# Mutations in a minibinder against the LexA repressor

The starting design was a 74-residue minibinder modelled against the LexA repressor from the Terrabacteria group.

Target sequence: MGQEESEQVPVAESNVTFIPVVGSIAAGSPILAEENIEDYFPVTNDFLKSSKDVFILKVKGDSMVNAGILDKDYIIIRTQDTAMNGEIVAVLLENEATVKRFFKKANSIKLMPENDFMEPIEVKDAKIIGKVIGVIRKYFQDK

Starting design: MKKLKTLERKDSPKGFAIFRAEDEDGNIYDIVLPKEILENPDARELLPFNLNNEDGREAYAIYYKDGELYLEKI

Predicted complex (target, then binder):
């Protein structure tokens, strides 16, 4: 007998997606190469109904605090190589992933932090690796 | 804070649990709680939410205490 989950109409593990957590992205490697994946995080399919190719990055720093993305958050990213103006995206700059709000201009791309003390980055081209579709945060409530 | 009625629970050998839970309005949620949240009633996990939609969003954390699921508004 496999899983004995049939006493009632049970929730099933098929309702759960395991999202790879990407740690470091080696130069030139695919984002989801096994050497880049440090963990898997389970979420329910209700959250991911329209998104299948997803991964998680751990946020470092505070460049997106005004958008509710904090240091040490886990952000869920749908893999895609394009973006609409105003979307929050993961972008690969000089082999480092960063998260910014995306704006396409006639001859450039403007990557906007959501932090009052940080300046936009303007580049000719940027490698979009995905769109942020969610945030996960774990913390302790001391009282 | 609101208590959710657990309708179903499935435990994974990997230490997380999957819940189907109901709020007072009859809304049904499927919720995955990792071991850290299941084992510590002071631990909170912010439910995933989409930052690229324009919808107004209330953020909720979930925790597990005395066999029950709770939502806490952030």
């Amino acid at each position: 007998m496999g899983q004995e989950e049939s006493e009632q109409v049970p929730v099933a593990e098929s309702n759960v997606t395991f999202i790879p957590v990407v740690g470091s992205i080696a130069a030139g490697s695919p984002i989801l190469a096994e050497e880049n994946i440090e963990d898997y995080f389970p979420v329910t399919n209700d959250f991911l109904k329209s998104s299948k190719d997803v991964f998680i990055l751990k946020v470092k720093g505070d460049s997106m605090v005004n958008a509710g993305i904090l240091d040490k958050d886990y952000i869920i990213i749908r893999t895609q190589d394009t973006a609409m103006n105003g979307e929050i995206v993961a972008v690969l700059l000089e082999n480092e992933a960063t998260v910014k709000r995306f704006f396409k201009k006639a001859n450039s791309i403007k990557l906007m932090p959501e932090n009052d003390f940080m300046e936009p980055i303007e580049v000719k081209d940027a490698k979009i690796i995905g769109k942020v579709i969610g945030v996960i945060r774990k913390y302790f409530q001391d009282k | 804070m609101k208590k959710l009625k657990t309708l179903e629970r499935k435990d994974s050998p990997k230490g997380f649990a999957i819940f189907r839970a109901e709020d007072e309005d009859g809304n049904i949620y499927d919720i995955v709680l990792p071991k850290e949240i299941l084992e510590n009633p002071d631990a909170r996990e912010l439910l995933p939410f989409n930052l690229n939609n324009e919808d107004g969003r209330e953020a909720y954390a979930i925790y597990y205490k005395d066999g029950e699921l709770y939502l806490e508004k952030i």

The binder's fourth strand paired with a target strand through backbone hydrogen bonds, binder R44 to target Y139 and binder L46 to target R137. Its first three strands lay against target V11, F18 and P42 to T44. All structures and binding changes here were computed, and none was confirmed by measurement.

Each variant was compared with the parent sequence, meaning the best design up to that point. Mutations always refer to the binder.

## E8F

The E8F variant was predicted to bind worse than the parent sequence. E8, in the first strand, had rested on target P10 and V11 and hydrogen-bonded to the V11 backbone. The variant could not be placed reliably, but a phenylalanine side chain cannot make that bond, which may have contributed.

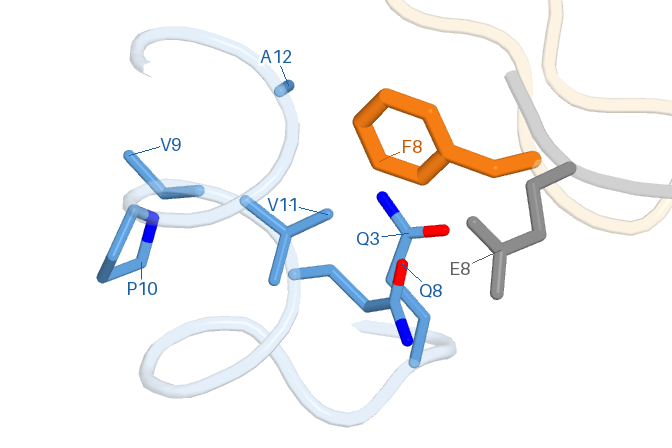
E8F beside target P10 and V11, with the old side chain in gray, the new one in orange and target residues in blue. Only one of the repeated predictions is pictured each time, with dashes for its possible hydrogen bonds; a bond that most other predictions lack is treated as absent in the text.

## V32A

V32A underperformed the parent sequence in the prediction. The valine, in the third strand, had covered target P42, V43 and T44. Alanine offers less nonpolar surface, though with no dependable model of the complex, the cause remained open.

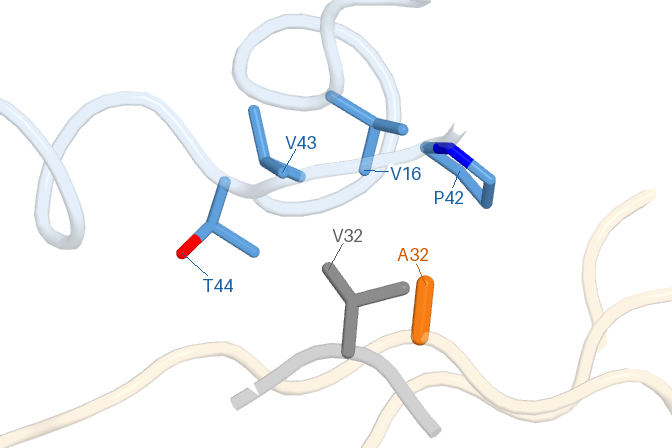
V32A with target P42, V43 and T44.

## A61S

The A61S change was predicted to hurt binding. A61, in the fifth strand, had sat against target Y139. The variant's position was uncertain, but a hydroxyl may have suited that ring less well than a plain methyl group.

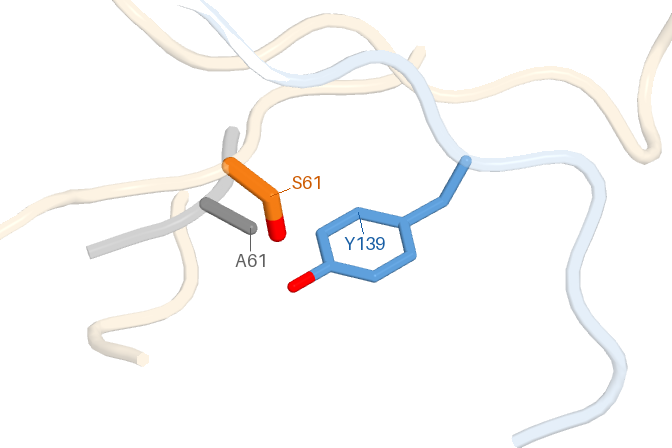
A61S next to target Y139.

## P34I, L46M and P48M

The variant with P34I, L46M and P48M appeared in the modelling to bind far more strongly than the parent sequence. P34 had only grazed target K138, whereas I34 lay against target F41 and P42. M46 kept the leucine's backbone bond and packing with target R137. M48 traded the proline's contacts with target F47 and I136 for G68 and V135, and formed a backbone hydrogen bond with V135.

Proline has no backbone NH to donate, so replacing it plausibly let the strand pairing extend. Nearby, binder F49 shifted from target V135 to F47, and binder R57 bonded to the backbone of target A67. No mutation could be credited alone, and all three entered the parent sequence.

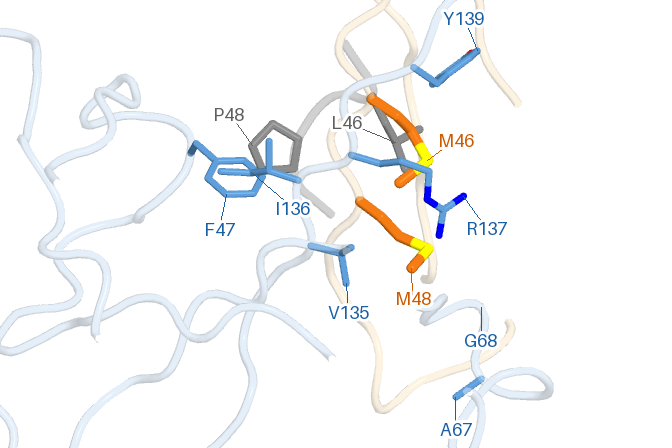
P48M and L46M with target F47, G68, V135, I136 and R137.

## R20E, F49H and L51M

For R20E, F49H and L51M together, the predicted outcome was a large loss of affinity. Binder R20 had bonded to the backbone of target V9, F49 had met target F47, and L51 had covered target G134 and V135. No reliable complex emerged. The charge reversal and the more polar ring at position 49 were both plausible causes.

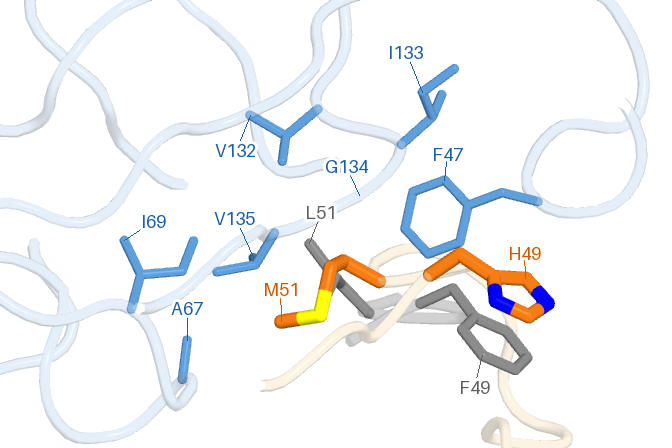
L51M and F49H near target F47, G134 and V135.

## E8A, R44H and Y63R

With E8A, R44H and Y63R, predicted binding weakened. A8 lost the glutamate's packing and its hydrogen bond to target V11. H44 stayed paired with target Y139 but no longer reached target Q141, and position 63 made no lasting contact before or after. The shorter side chains at 8 and 44 may have shared responsibility.

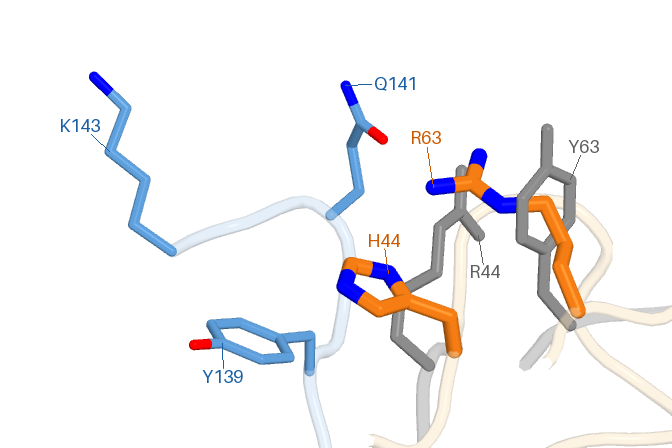
R44H and Y63R with target Y139, Q141 and K143.

## E45R, M46Q and M48N

The variant with E45R, M46Q and M48N was predicted to be a far worse binder than the parent sequence. In the pairing strand, E45 had touched target I136, while the methionines lay on target R137, G68 and V135. The variant had no trustworthy placement. Polar amides may have been poor substitutes for the methionines, although E45R could also have mattered.

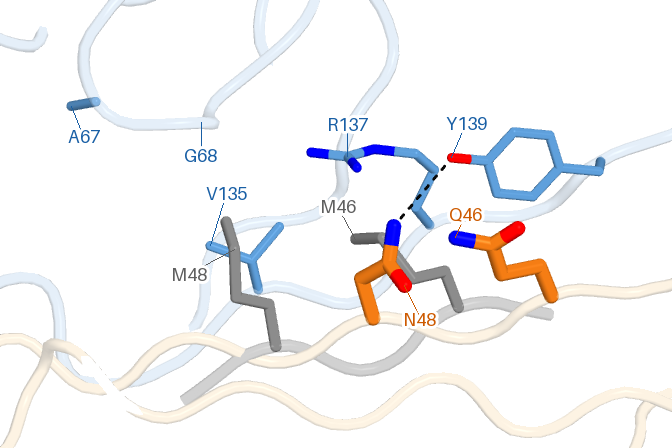
M48N and M46Q with target G68, V135 and R137.

## L47M, L51W and R57Y

The combination of L47M, L51W and R57Y fell below the parent sequence in predicted binding. M47 kept target F47 and added I136, and W51 spread over target I69, I133 and V135. However, Y57 lost the arginine's bond to target A67, and binder N52 lost its bond to the backbone of target I88. The added nonpolar contact apparently did not make up for these losses.

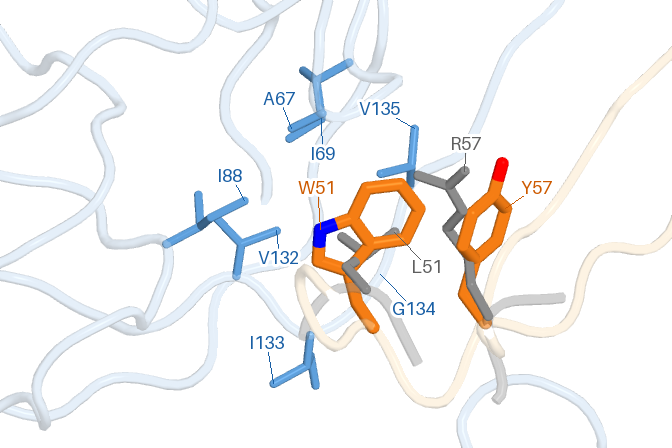
L51W and R57Y near target A67, I69, I133 and V135.

## M46K

M46K was expected to hurt binding. The lysine kept the backbone bond to target R137 and touched target Y139, but brought a positive charge close to the arginine. Repulsion was a likely explanation, and binder M48 and R57 also lost their contacts with target G68 and A67, respectively.

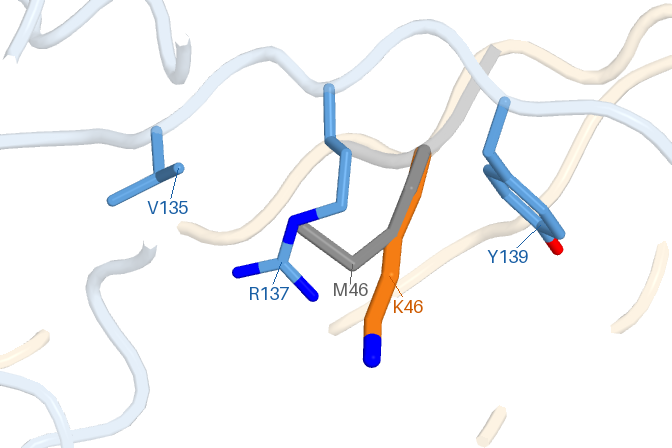
M46K with target V135, R137 and Y139.

## E8S

The E8S variant seemed, by computation, to bind about as strongly as the parent sequence, which was kept. Serine no longer packed against target V11, but still bonded to its backbone and touched target P10. Beside the phenylalanine and alanine variants, this suggested that hydrogen bonding mattered more here than size or charge.

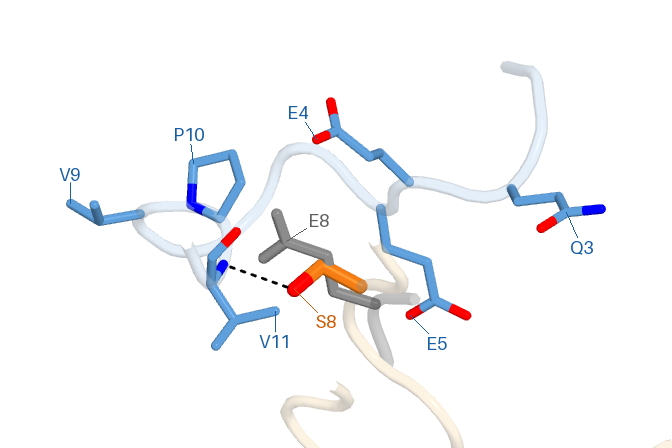
E8S beside target V9, P10 and V11.

## E45L

For E45L, the prediction was essentially no change in affinity, and it was not adopted. The glutamate had rested on target I136, while leucine only brushed target F41 and I136 to K138. The position apparently needed no negative charge and gained little from a nonpolar side chain.

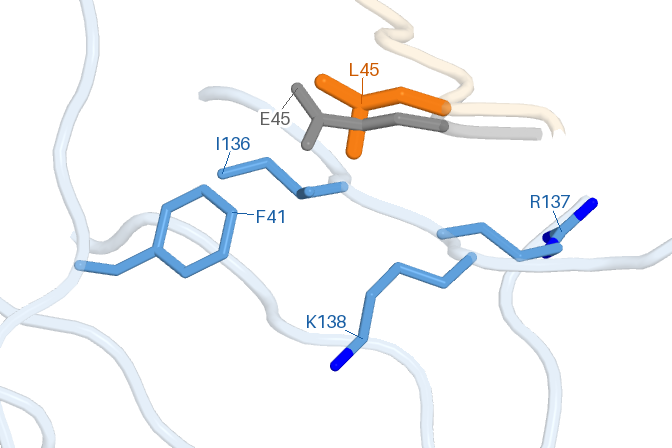
E45L with target F41, I136, R137 and K138.

## L47I

With L47I, predicted binding weakened sharply. Both residues lay against target F47, so the contacts did not explain the result. Isoleucine branches closer to the backbone, and that shape may have fitted poorly in this part of the pairing strand.

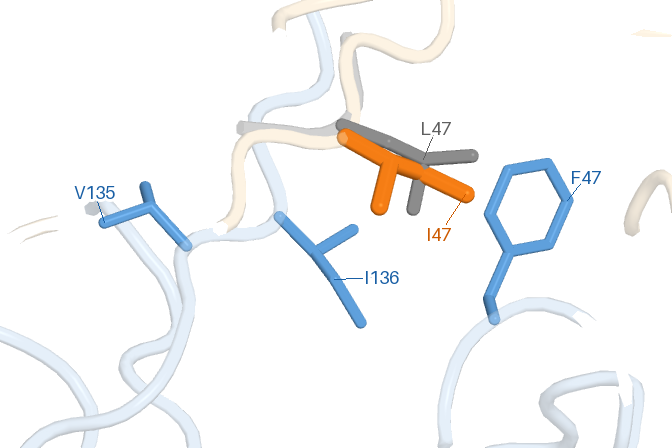
L47I with target F47, V135 and I136.

## A43G

The A43G variant was judged far worse than the parent sequence in predicted binding. A43, at the start of the fourth strand, had touched target F140. Glycine removes that methyl group and loosens the backbone, and either effect might explain why no convincing complex was found.

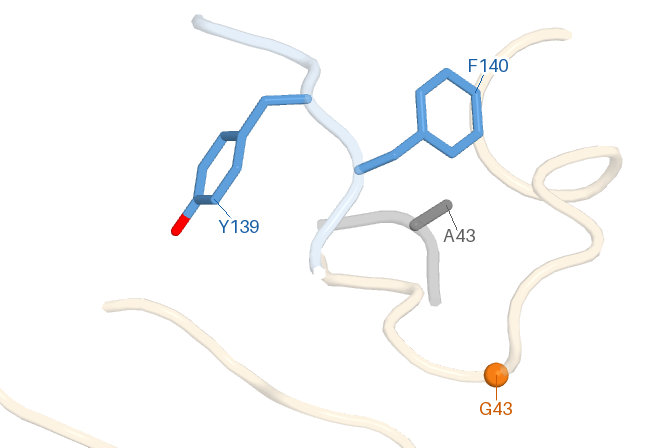
A43G laid onto the earlier design's pose, beside target Y139 and F140.

## I74L

I74L roughly matched the parent sequence in the prediction and was not carried forward. The binder's last residue had only skimmed target Y139, and leucine made no consistent contact, so there was probably little to lose.

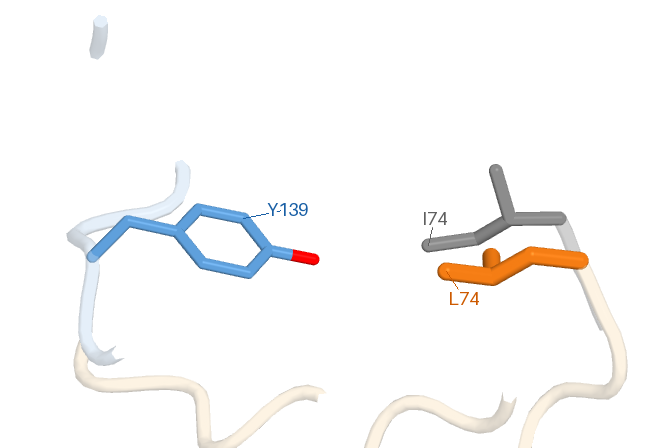
I74L near target Y139.

## R20E, E45Q and A61R

The changes R20E, E45Q and A61R were predicted to hurt binding badly, and left no credible pose. R20 had contacted target V9 and V11, E45 target I136, and A61, lightly, target Y139. Glutamate cannot replace arginine as a donor to the target backbone, and arginine is much bulkier than alanine. Both variants containing R20E fared poorly, but neither isolated it.

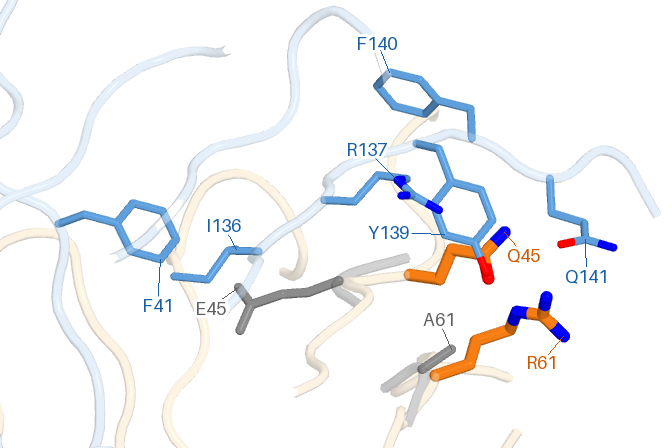
E45Q and A61R laid onto the earlier design's pose, near target I136 and Y139.

## V32A

In this background, the V32A variant was predicted to bind more strongly than the parent sequence, and it became the new parent. Alanine kept target P42 while giving up V43 and T44. Binder D30 gained a hydrogen bond to target N15, binder I31 reached target F47, and binder E45 moved from target I136 to F41.

The same mutation had been unfavorable in the starting design. With I34, M46 and M48 in place, a smaller side chain may have let the third strand settle more closely.

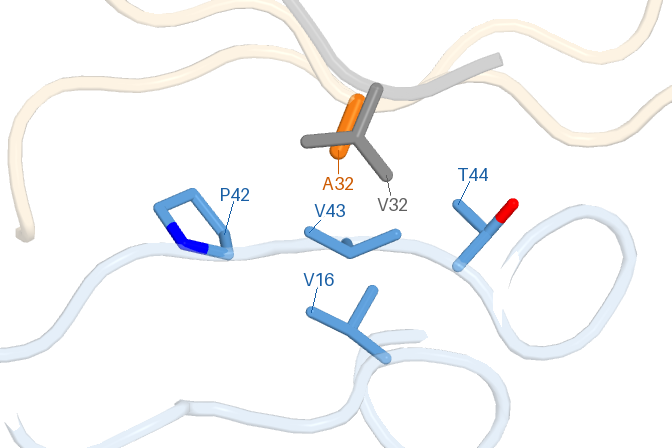
V32A with target V16, P42, V43 and T44.

## A43F

For A43F, the predicted outcome was a large loss of affinity. Phenylalanine still touched target F140, but binder M46 lost its backbone bond to target R137, and binder E45 formed one with target Y139. The ring seemed to have disturbed the strand pairing. Together with A43G, this pointed to a site sized for alanine.

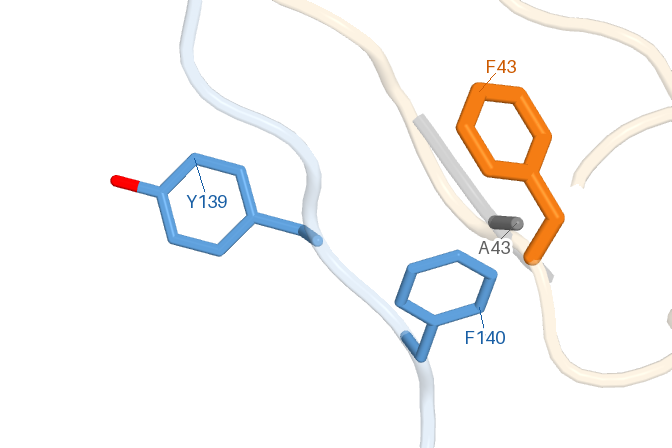
A43F beside target Y139 and F140.

## I37E, M46W and L47Y

With I37E, M46W and L47Y, predicted binding dropped steeply. I37, in the helix, had rested on target K138, M46 on target V135 and R137, and L47 on target F47 and I136. The variant could not be positioned with confidence. Adjacent large rings may have crowded the paired strands, though I37E could not be ruled out.

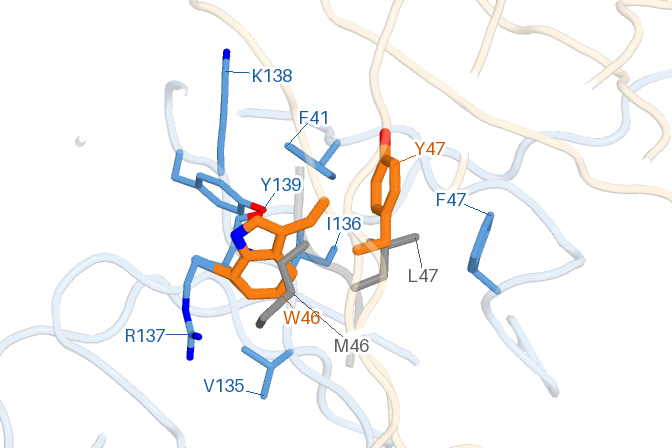
M46W and L47Y with target F47, V135, I136 and R137.

## K10Q, D30L and Y60T

The variant with K10Q, D30L and Y60T was predicted to bind worse than the parent sequence. Q10 lost a marginal contact with target V11, and T60 lost the tyrosine's contact with target F47. L30 stayed on target T44 and removed a negative charge near target D46, but lost hydrogen bonds to target N15 and D46. Together, these losses probably outweighed any relief from repulsion.

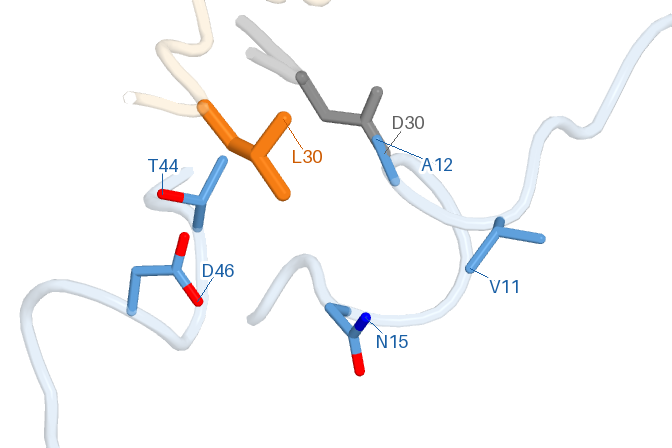
D30L with target N15, T44 and D46.

## The resulting design and the target's preferences

The best design carried V32A, P34I, L46M and P48M. It was predicted to bind far better than the starting design, with a confidently modelled interface.

Final sequence: MKKLKTLERKDSPKGFAIFRAEDEDGNIYDIALIKEILENPDAREMLMFNLNNEDGREAYAIYYKDGELYLEKI

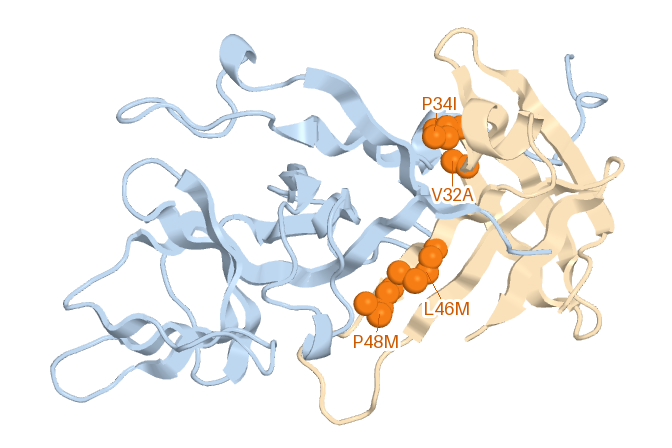
The final complex, with the target in pale blue, the binder in pale orange and side chains that differ from the start as orange spheres.

The predictions favored a continuous strand pairing, with binder R44, M46 and M48 bonded to the backbones of target Y139, R137 and V135. Along that strand they favored alanine at 43, leucine at 47, and methionines at 46 and 48, though the methionines were only introduced together with I34. Target F47 gathered nonpolar and aromatic side chains from binder I31, L47, F49, Y60 and L71. Beside target P42, isoleucine at 34 worked well with alanine at 32, but that alanine helped only after the other mutations were present.

At the edges, the models favored keeping hydrogen-bonding side chains at binder positions 8, 20 and 30, with glutamate or serine serving at 8. Positions 45 and 74 each tolerated leucine. The predictions argued against a positive charge at 46, isoleucine at 47, and glycine or a large ring at 43. On the weaker evidence of combined mutations, they also argued against polar replacements at 46, 48 and 49 and large aromatics at 46, 47 and 51.